A lysine near the end of a helix stands out on this face of beta-phosphoglucomutase from Lentilactobacillus, offering a positive tip, a long aliphatic stem and an accessible backbone. A second helix and the loop leading into it complete the site. The binder was a 114-residue nanobody, and both chains are numbered sequentially here, without an antibody scheme. Nothing was measured at the bench: every structure and every effect on binding was computed.

The target sequence: MTKFDDIKGFVFDLDGVITDTSVFHSQAWHQVADKVGAPWSQELEDGLKGISRMDSLEMILKAGNLSDKYTDEEKLTLQLKEYQLSQVS

The starting nanobody: QVQLVESGGGLVQAEGSLRLSCLVSGDEFSLFSKGWYRQAPGKQREFVARIKPNGDTDYADSVRGRFTISKDNSKKTLYLQMGSLQPEDTAVYYCRLEAFIDYWGQGTQVTVSS

Here is the predicted structure of the unmutated complex.
Amino acid sequence: MTKFDDIKGFVFDLDGVITDTSVFHSQAWHQVADKVGAPWSQELEDGLKGISRMDSLEMILKAGNLSDKYTDEEKLTLQLKEYQLSQVS
Amino acid sequence: QVQLVESGGGLVQAEGSLRLSCLVSGDEFSLFSKGWYRQAPGKQREFVARIKPNGDTDYADSVRGRFTISKDNSKKTLYLQMGSLQPEDTAVYYCRLEAFIDYWGQGTQVTVSS
């Protein structure tokens, strides 16, 4: 018996194609970056792969000169926005 | 629910000054860019000013040097200080919060008499 519910990082779409969920996270972070006014680049996108949500946000904020512009609570809110965006396919 | 309420509009003489305020409910005020737009009778709504979360500002050429946008995160309030007002500045002024959903106020009328 195969336990597909234990596999992370892959989602089948309506056509049955395996979808890498890292694309959804990259797209979600791009939207967050746009809305806080941080610049987006291929270098930033590549650097977000394989790191925590908190570290990803800090990289984006640094790129936008925003590292000291948010409280910890506001940073959590932005991480929750990314999570919500990444869950929509 | 995010609500935006403008105030401070009214009738003012040419060359006069006026300060608009926009009170924003909820916890998203400080997170995103916010700004002012205006719509004169018979014209499309046009950009006036924007302030980013990092404090950077941008202005339409027609108001640069006369208008100043500012914010107070603790009061969740956006401001527009308008100086050297001219009849051409007559419009309904709207505030906008540029979140993942755009939020707009109902507008406040500014009328500049010659």

In the starting model, the binder's CDR1 lay along the target's second helix, which carries E74, T77, L78 and K81. CDR2 met target V36, G64 and L66, while CDR3 reached the lysine, K35, and its neighbours. Each mutant was made from the incumbent, the leading design at that point, and compared with it.

All told, the P53H mutant was predicted to bind the target far more weakly. The CDR2 proline had rested against target V36, whereas histidine hydrogen-bonded to the K69 backbone and leaned on Y70. Binder E28 gained packing with K81 and E98 a backbone hydrogen bond with K35, but L31 lost its bond to Y70 and N54 let go of G64 and L66. The larger ring seems to have unseated the loop.

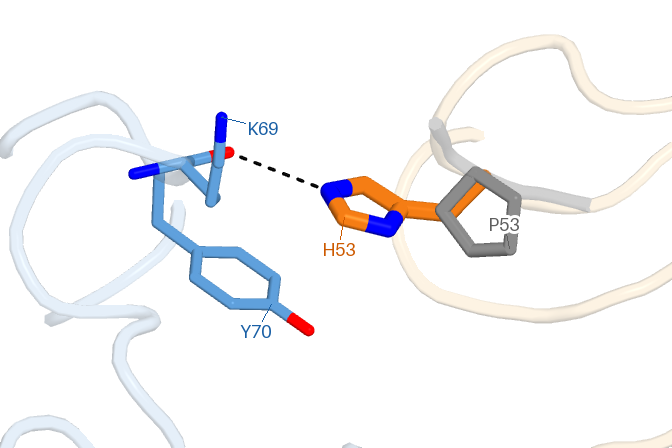
P53H beside target K69 and Y70, with the old binder laid onto the new pose, the old side chain gray, the new one orange and target residues blue. Dashes in these pictures mark polar contacts in a single prediction; the discussion ignores those that don't recur across predictions.

For P53D, predicted affinity fell far below the incumbent's. The model could not place this mutant reliably, so there were no new contacts to read. A carboxylate would probably be a poor replacement for a rigid, nonpolar ring against target V36.

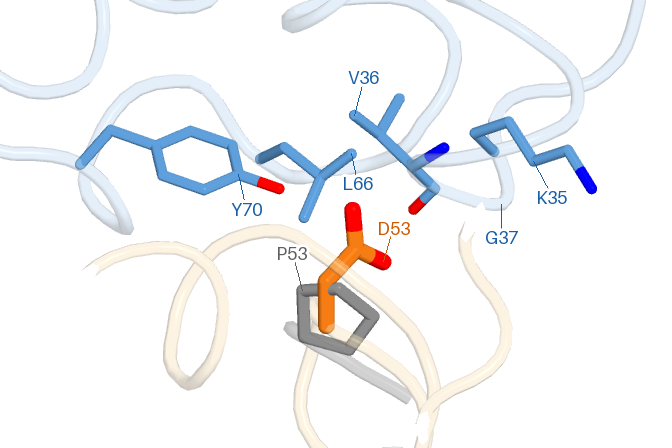
P53D laid onto the earlier design's pose, near target V36, L66 and Y70.

The expected effect of S33Q on affinity was beneficial. Serine at this CDR1 position had only grazed target K35. Glutamine hydrogen-bonded to the D34 backbone, made a main-chain hydrogen bond with K35 and lay against G37. Carbonyls at the end of a helix often lack partners, and the longer amide side chain plausibly supplied one. This mutant became the incumbent.

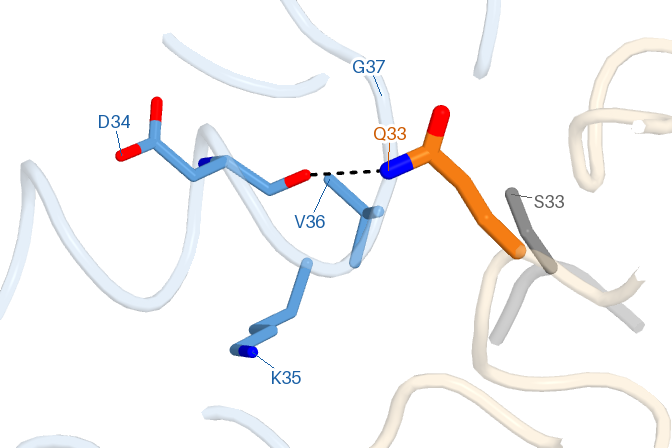
S33Q with target D34, K35, V36 and G37.

With E28I in place, the binder was predicted to bind much worse. The CDR1 glutamate had formed a salt bridge with target K81, and isoleucine found no lasting partner. Binder S30 also lost its hydrogen bond to E74, and F32 its contact with L78, suggesting that the bridge helped hold the whole loop against the helix.

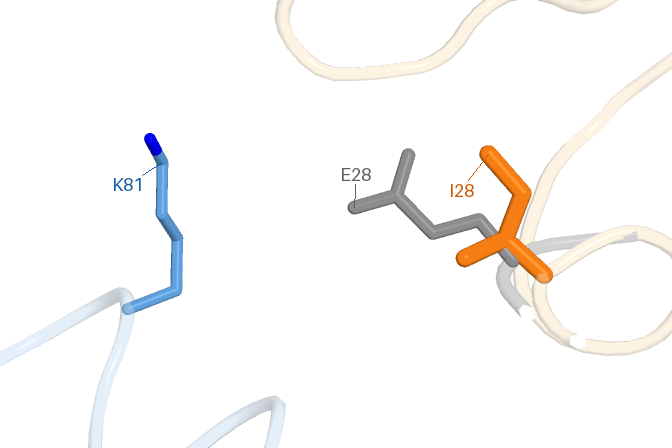
E28I with target K81.

When S30R and E98D were made together, predicted binding improved. In CDR1, serine had hydrogen-bonded to target E74; arginine lay along that glutamate, formed a salt bridge with it and reached the K69 backbone. In CDR3, E98 had hardly met target K35, but the shorter aspartate paired with its charge. Both changes made electrostatic sense, though their shares could not be separated, and both were carried forward.

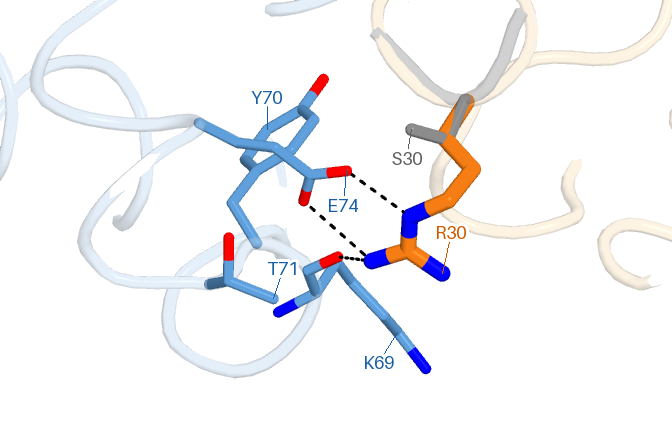
S30R with target K69, Y70, T71 and E74.

Versus that incumbent, K52I with F100I was predicted to bind worse. In CDR2, isoleucine still touched target G37 but could not make the lysine's hydrogen bond to its backbone. In CDR3, F100 had spanned Q31, V32, K35, K81 and L85, bridging the two helices, while isoleucine kept only K81 and L85. Binder F32 picked up V36 and D102 a salt bridge with K35, while R30 lost its packing with E74 and Q33 with G37. Either edit could have been responsible.

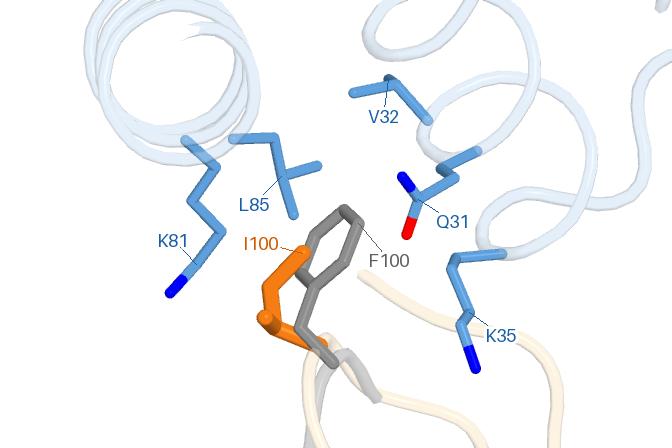
F100I with target Q31, V32, K35, K81 and L85.

Overall, the mutant carrying L31K and F32H was modelled as a far weaker binder. In CDR1, L31 had nestled against target Y70 and E74, with a backbone hydrogen bond to Y70, and F32 had lain against K35 and L78. No trustworthy pose emerged afterwards. Making both hydrophobic residues more polar may have spoiled the loop's contact face.

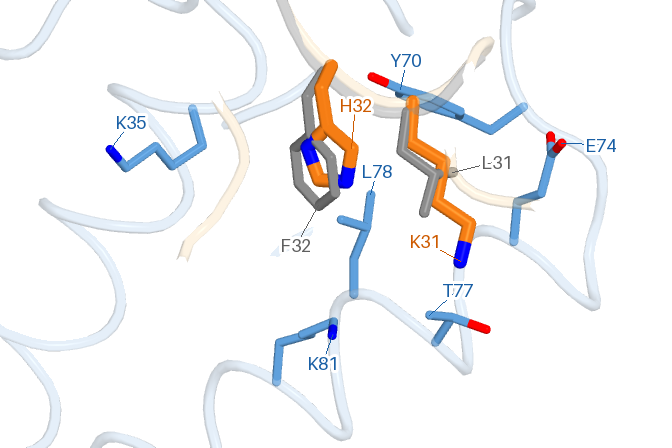
L31K and F32H laid onto the earlier design's pose, near target K35, Y70, E74 and L78.

Q33P lowered predicted affinity relative to the incumbent. Proline has neither a side-chain amide nor a backbone NH, and it merely touched target K35 where glutamine had hydrogen-bonded to D34 and K35. Binder K52 came away from G37, and L31 lost its bond to Y70. New contacts from L31 to T77, F32 to K81 and the N54 backbone to V36 apparently did not compensate.

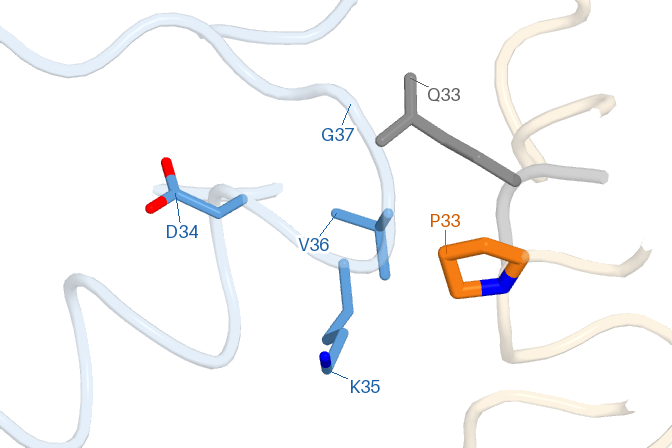
Q33P with target D34, K35, V36 and G37.

The computed effect of L31F with P53S was strongly detrimental. The pose became too uncertain to say what replaced the leucine's contacts with target Y70 and E74, or the proline's with V36. A bulkier CDR1 side chain might have crowded the surface, but every earlier replacement of P53 had also fared badly, so the phenylalanine could not be judged alone.

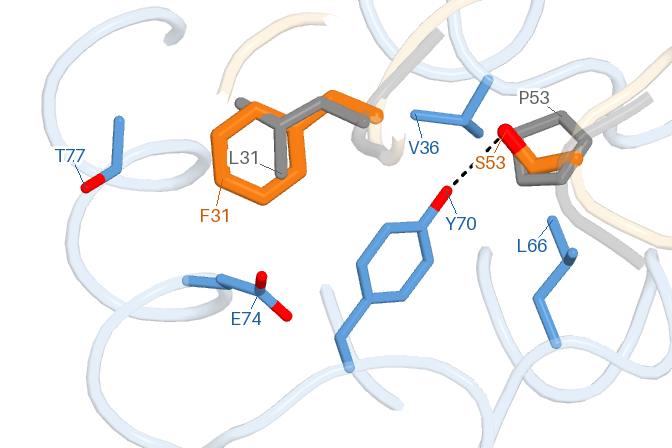
L31F and P53S with target V36, L66, Y70 and E74.

With E28Q and K52G in place, the binder was expected to bind worse. Glutamine kept roughly the glutamate's shape without its charge, and no longer held target K81. Glycine gave up both the hydrogen bond and the packing that binder K52 had made with G37. CDR1 and CDR2 each lost an attachment, and either loss may have mattered.

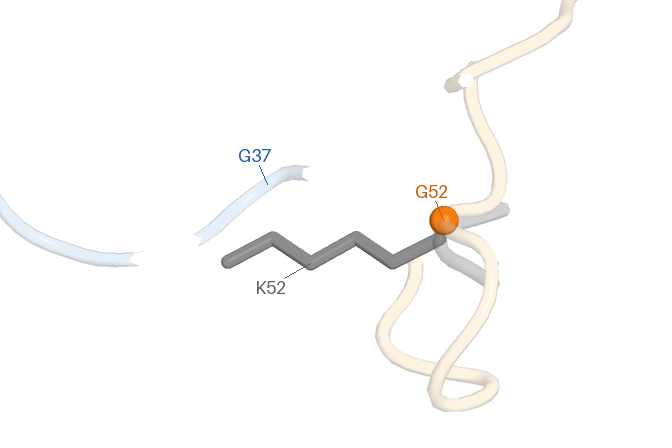
K52G with target G37.

For R30Y with K52D, predicted binding deteriorated sharply, and the model settled on no dependable arrangement. Tyrosine could not reproduce the arginine's charge pairing with target E74. Aspartate, unlike lysine, could not donate a hydrogen bond to the G37 backbone. Removing positive charge from both loops was a plausible cause, though neither edit was isolated.

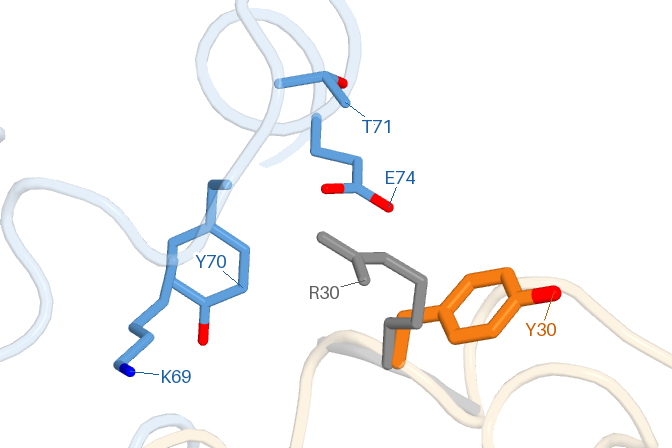
R30Y laid onto the earlier design's pose, near target K69, Y70, T71 and E74.

Against the incumbent, P53A with N54S was predicted to bind far worse. In CDR2, alanine touched target Y70 in place of the proline's V36. Serine stayed against L66 but lacked the asparagine's hydrogen bond to the G64 backbone. Even a small nonpolar residue had not preserved the proline's contact, hinting that the ring's hold on loop shape mattered, although the serine confounded the comparison.

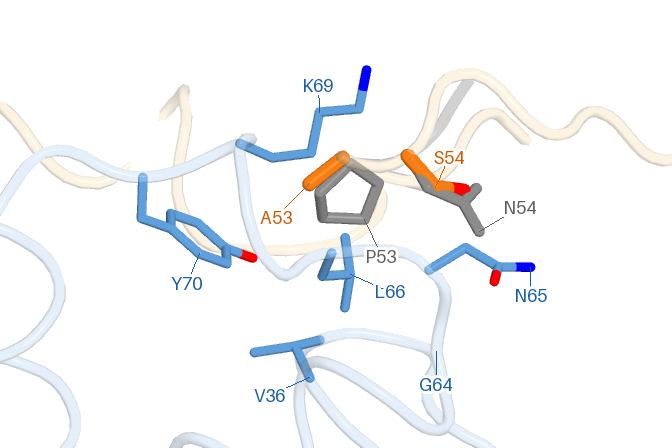
P53A and N54S with target V36, G64, L66 and Y70.

Taken as a whole, the F100N mutant was computed to bind far more weakly. Asparagine touched only target K81, giving up Q31, V32, K35 and L85, while binder F32 gained a contact with K81. A small polar group was presumably a poor filler for a surface built largely from aliphatic side chains and lysine stems.

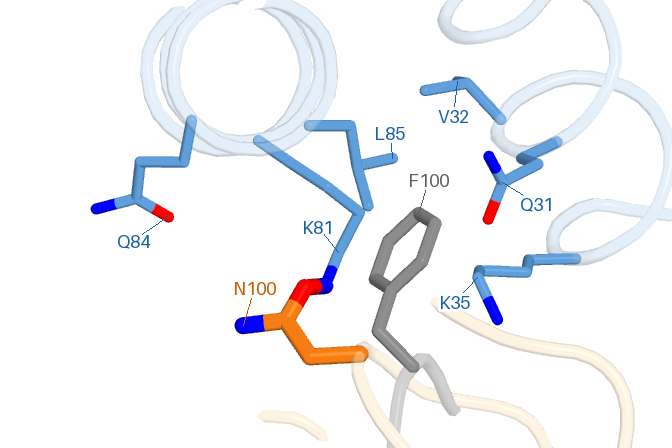
F100N with target Q31, V32, K35, K81 and L85.

With R30H, modelled affinity was greatly diminished. Histidine still touched and hydrogen-bonded to target E74, but the salt bridge and the bond to the K69 backbone were gone. Being shorter and mostly neutral, it probably lacked both the reach and the charge that had suited arginine to this corner of the site.

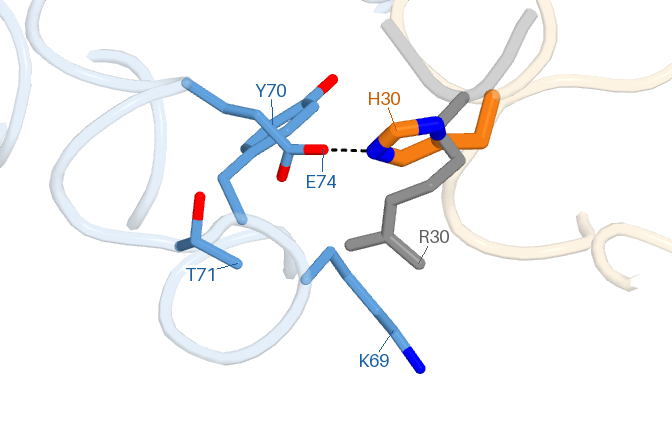
R30H with target K69, Y70, T71 and E74.

The predicted effect of L31K alone was severely detrimental. No credible pose remained to show how lysine might sit against target Y70 and E74. Despite the nearby acid, the position appeared to favor a compact hydrophobe. This edit was enough to account for the earlier result with F32H, leaving the histidine's own effect unknown.

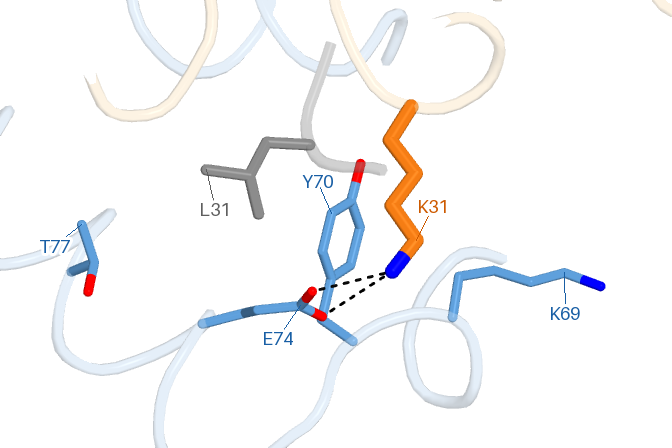
L31K with target K69, Y70, E74 and T77.

Given E28Q and K52T, the binder was expected to bind much worse. Glutamine again failed to engage target K81, and threonine touched G37 without hydrogen-bonding to it. The drop was larger than with glycine at binder position 52, even though threonine kept more contact, a difference the contacts did not explain.

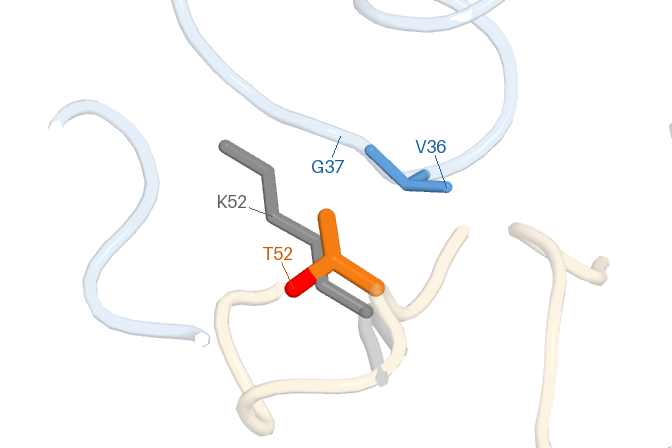
K52T with target V36 and G37.

Relative to the incumbent, predicted binding deteriorated steeply for Q33L with F100Y. Leucine kept the main-chain bond with target K35 and the contact with G37, but lost the hydrogen bond to D34. Tyrosine retained only K81 of the phenylalanine's partners, perhaps because its hydroxyl could not be accommodated between the helices. Binder L31 gained T77 and F32 gained K81. The cost could not be assigned to either edit.

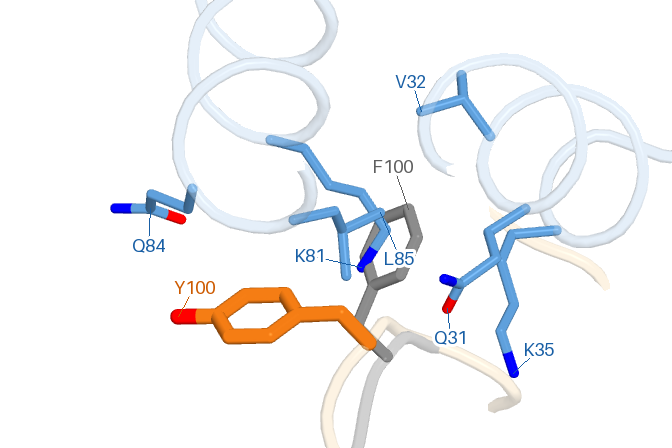
F100Y with target Q31, V32, K35, K81 and L85.

Versus the incumbent, I101P was predicted to bind better. Neither residue at this CDR3 position made persistent contact with the target, so the effect was presumably indirect, perhaps a stiffening or reshaping of the loop next to F100. The salt bridge with target K35 passed from binder D98 to D102, while F32 gained contact with V36 and N54 with K69. The proline was carried forward.

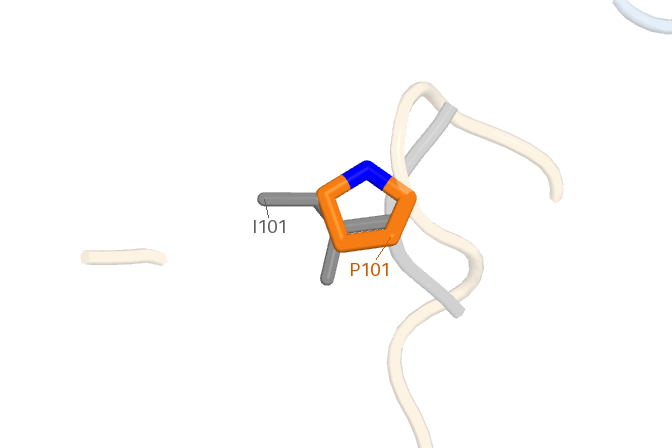
I101P, with no target residue close enough to be drawn.

All told, the N54S mutant was predicted to bind about as well as the incumbent, which stayed in place. Serine kept target L66 but gave up the G64 hydrogen bond and the contact with K69, so these appeared dispensable. That pointed to P53A as the likelier cause of the earlier pair's decline, although the background now included I101P.

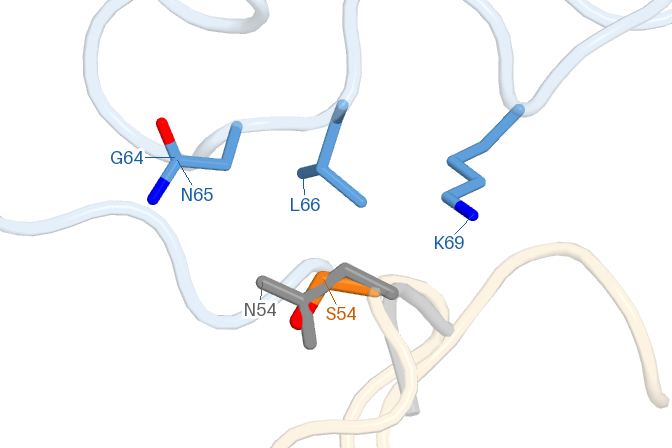
N54S with target G64, N65, L66 and K69.

The best design overall carried S30R, S33Q, E98D and I101P. It was predicted to bind far better than the starting nanobody, and its interface was modelled with confidence.

The final sequence: QVQLVESGGGLVQAEGSLRLSCLVSGDEFRLFQKGWYRQAPGKQREFVARIKPNGDTDYADSVRGRFTISKDNSKKTLYLQMGSLQPEDTAVYYCRLDAFPDYWGQGTQVTVSS

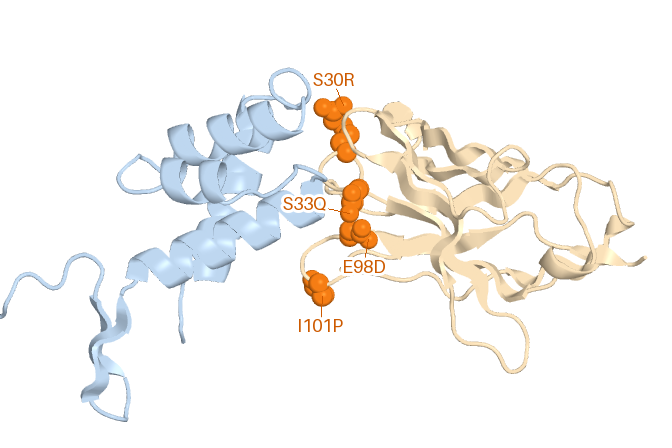
The whole final complex, with the target pale blue, the binder pale orange and the side chains that differ from the start as orange spheres.

For this target, the predictions favored a hydrophobic centre bordered by matched charges. On the binder, that meant phenylalanine at 100 spanning the two helices, leucine at 31 against target Y70, and proline at 53 against V36, with F32 alongside, though F32 was never varied alone. Around them, the models preferred glutamate at 28 for target K81 and arginine at 30 for E74. An acid in CDR3 paired with K35, and proline at 101 appeared to help from outside the interface. The target backbone at D34 and G37 suited long hydrogen-bond donors, namely binder Q33 and, on evidence from paired edits only, K52. Position 54 tolerated serine.

The predictions argued against removing the charge at binder positions 28 or 30, putting lysine at 31 or proline at 33, and replacing P53 or F100. Even the modest change to tyrosine at 100 came with a loss of much of the phenylalanine's modelled contact.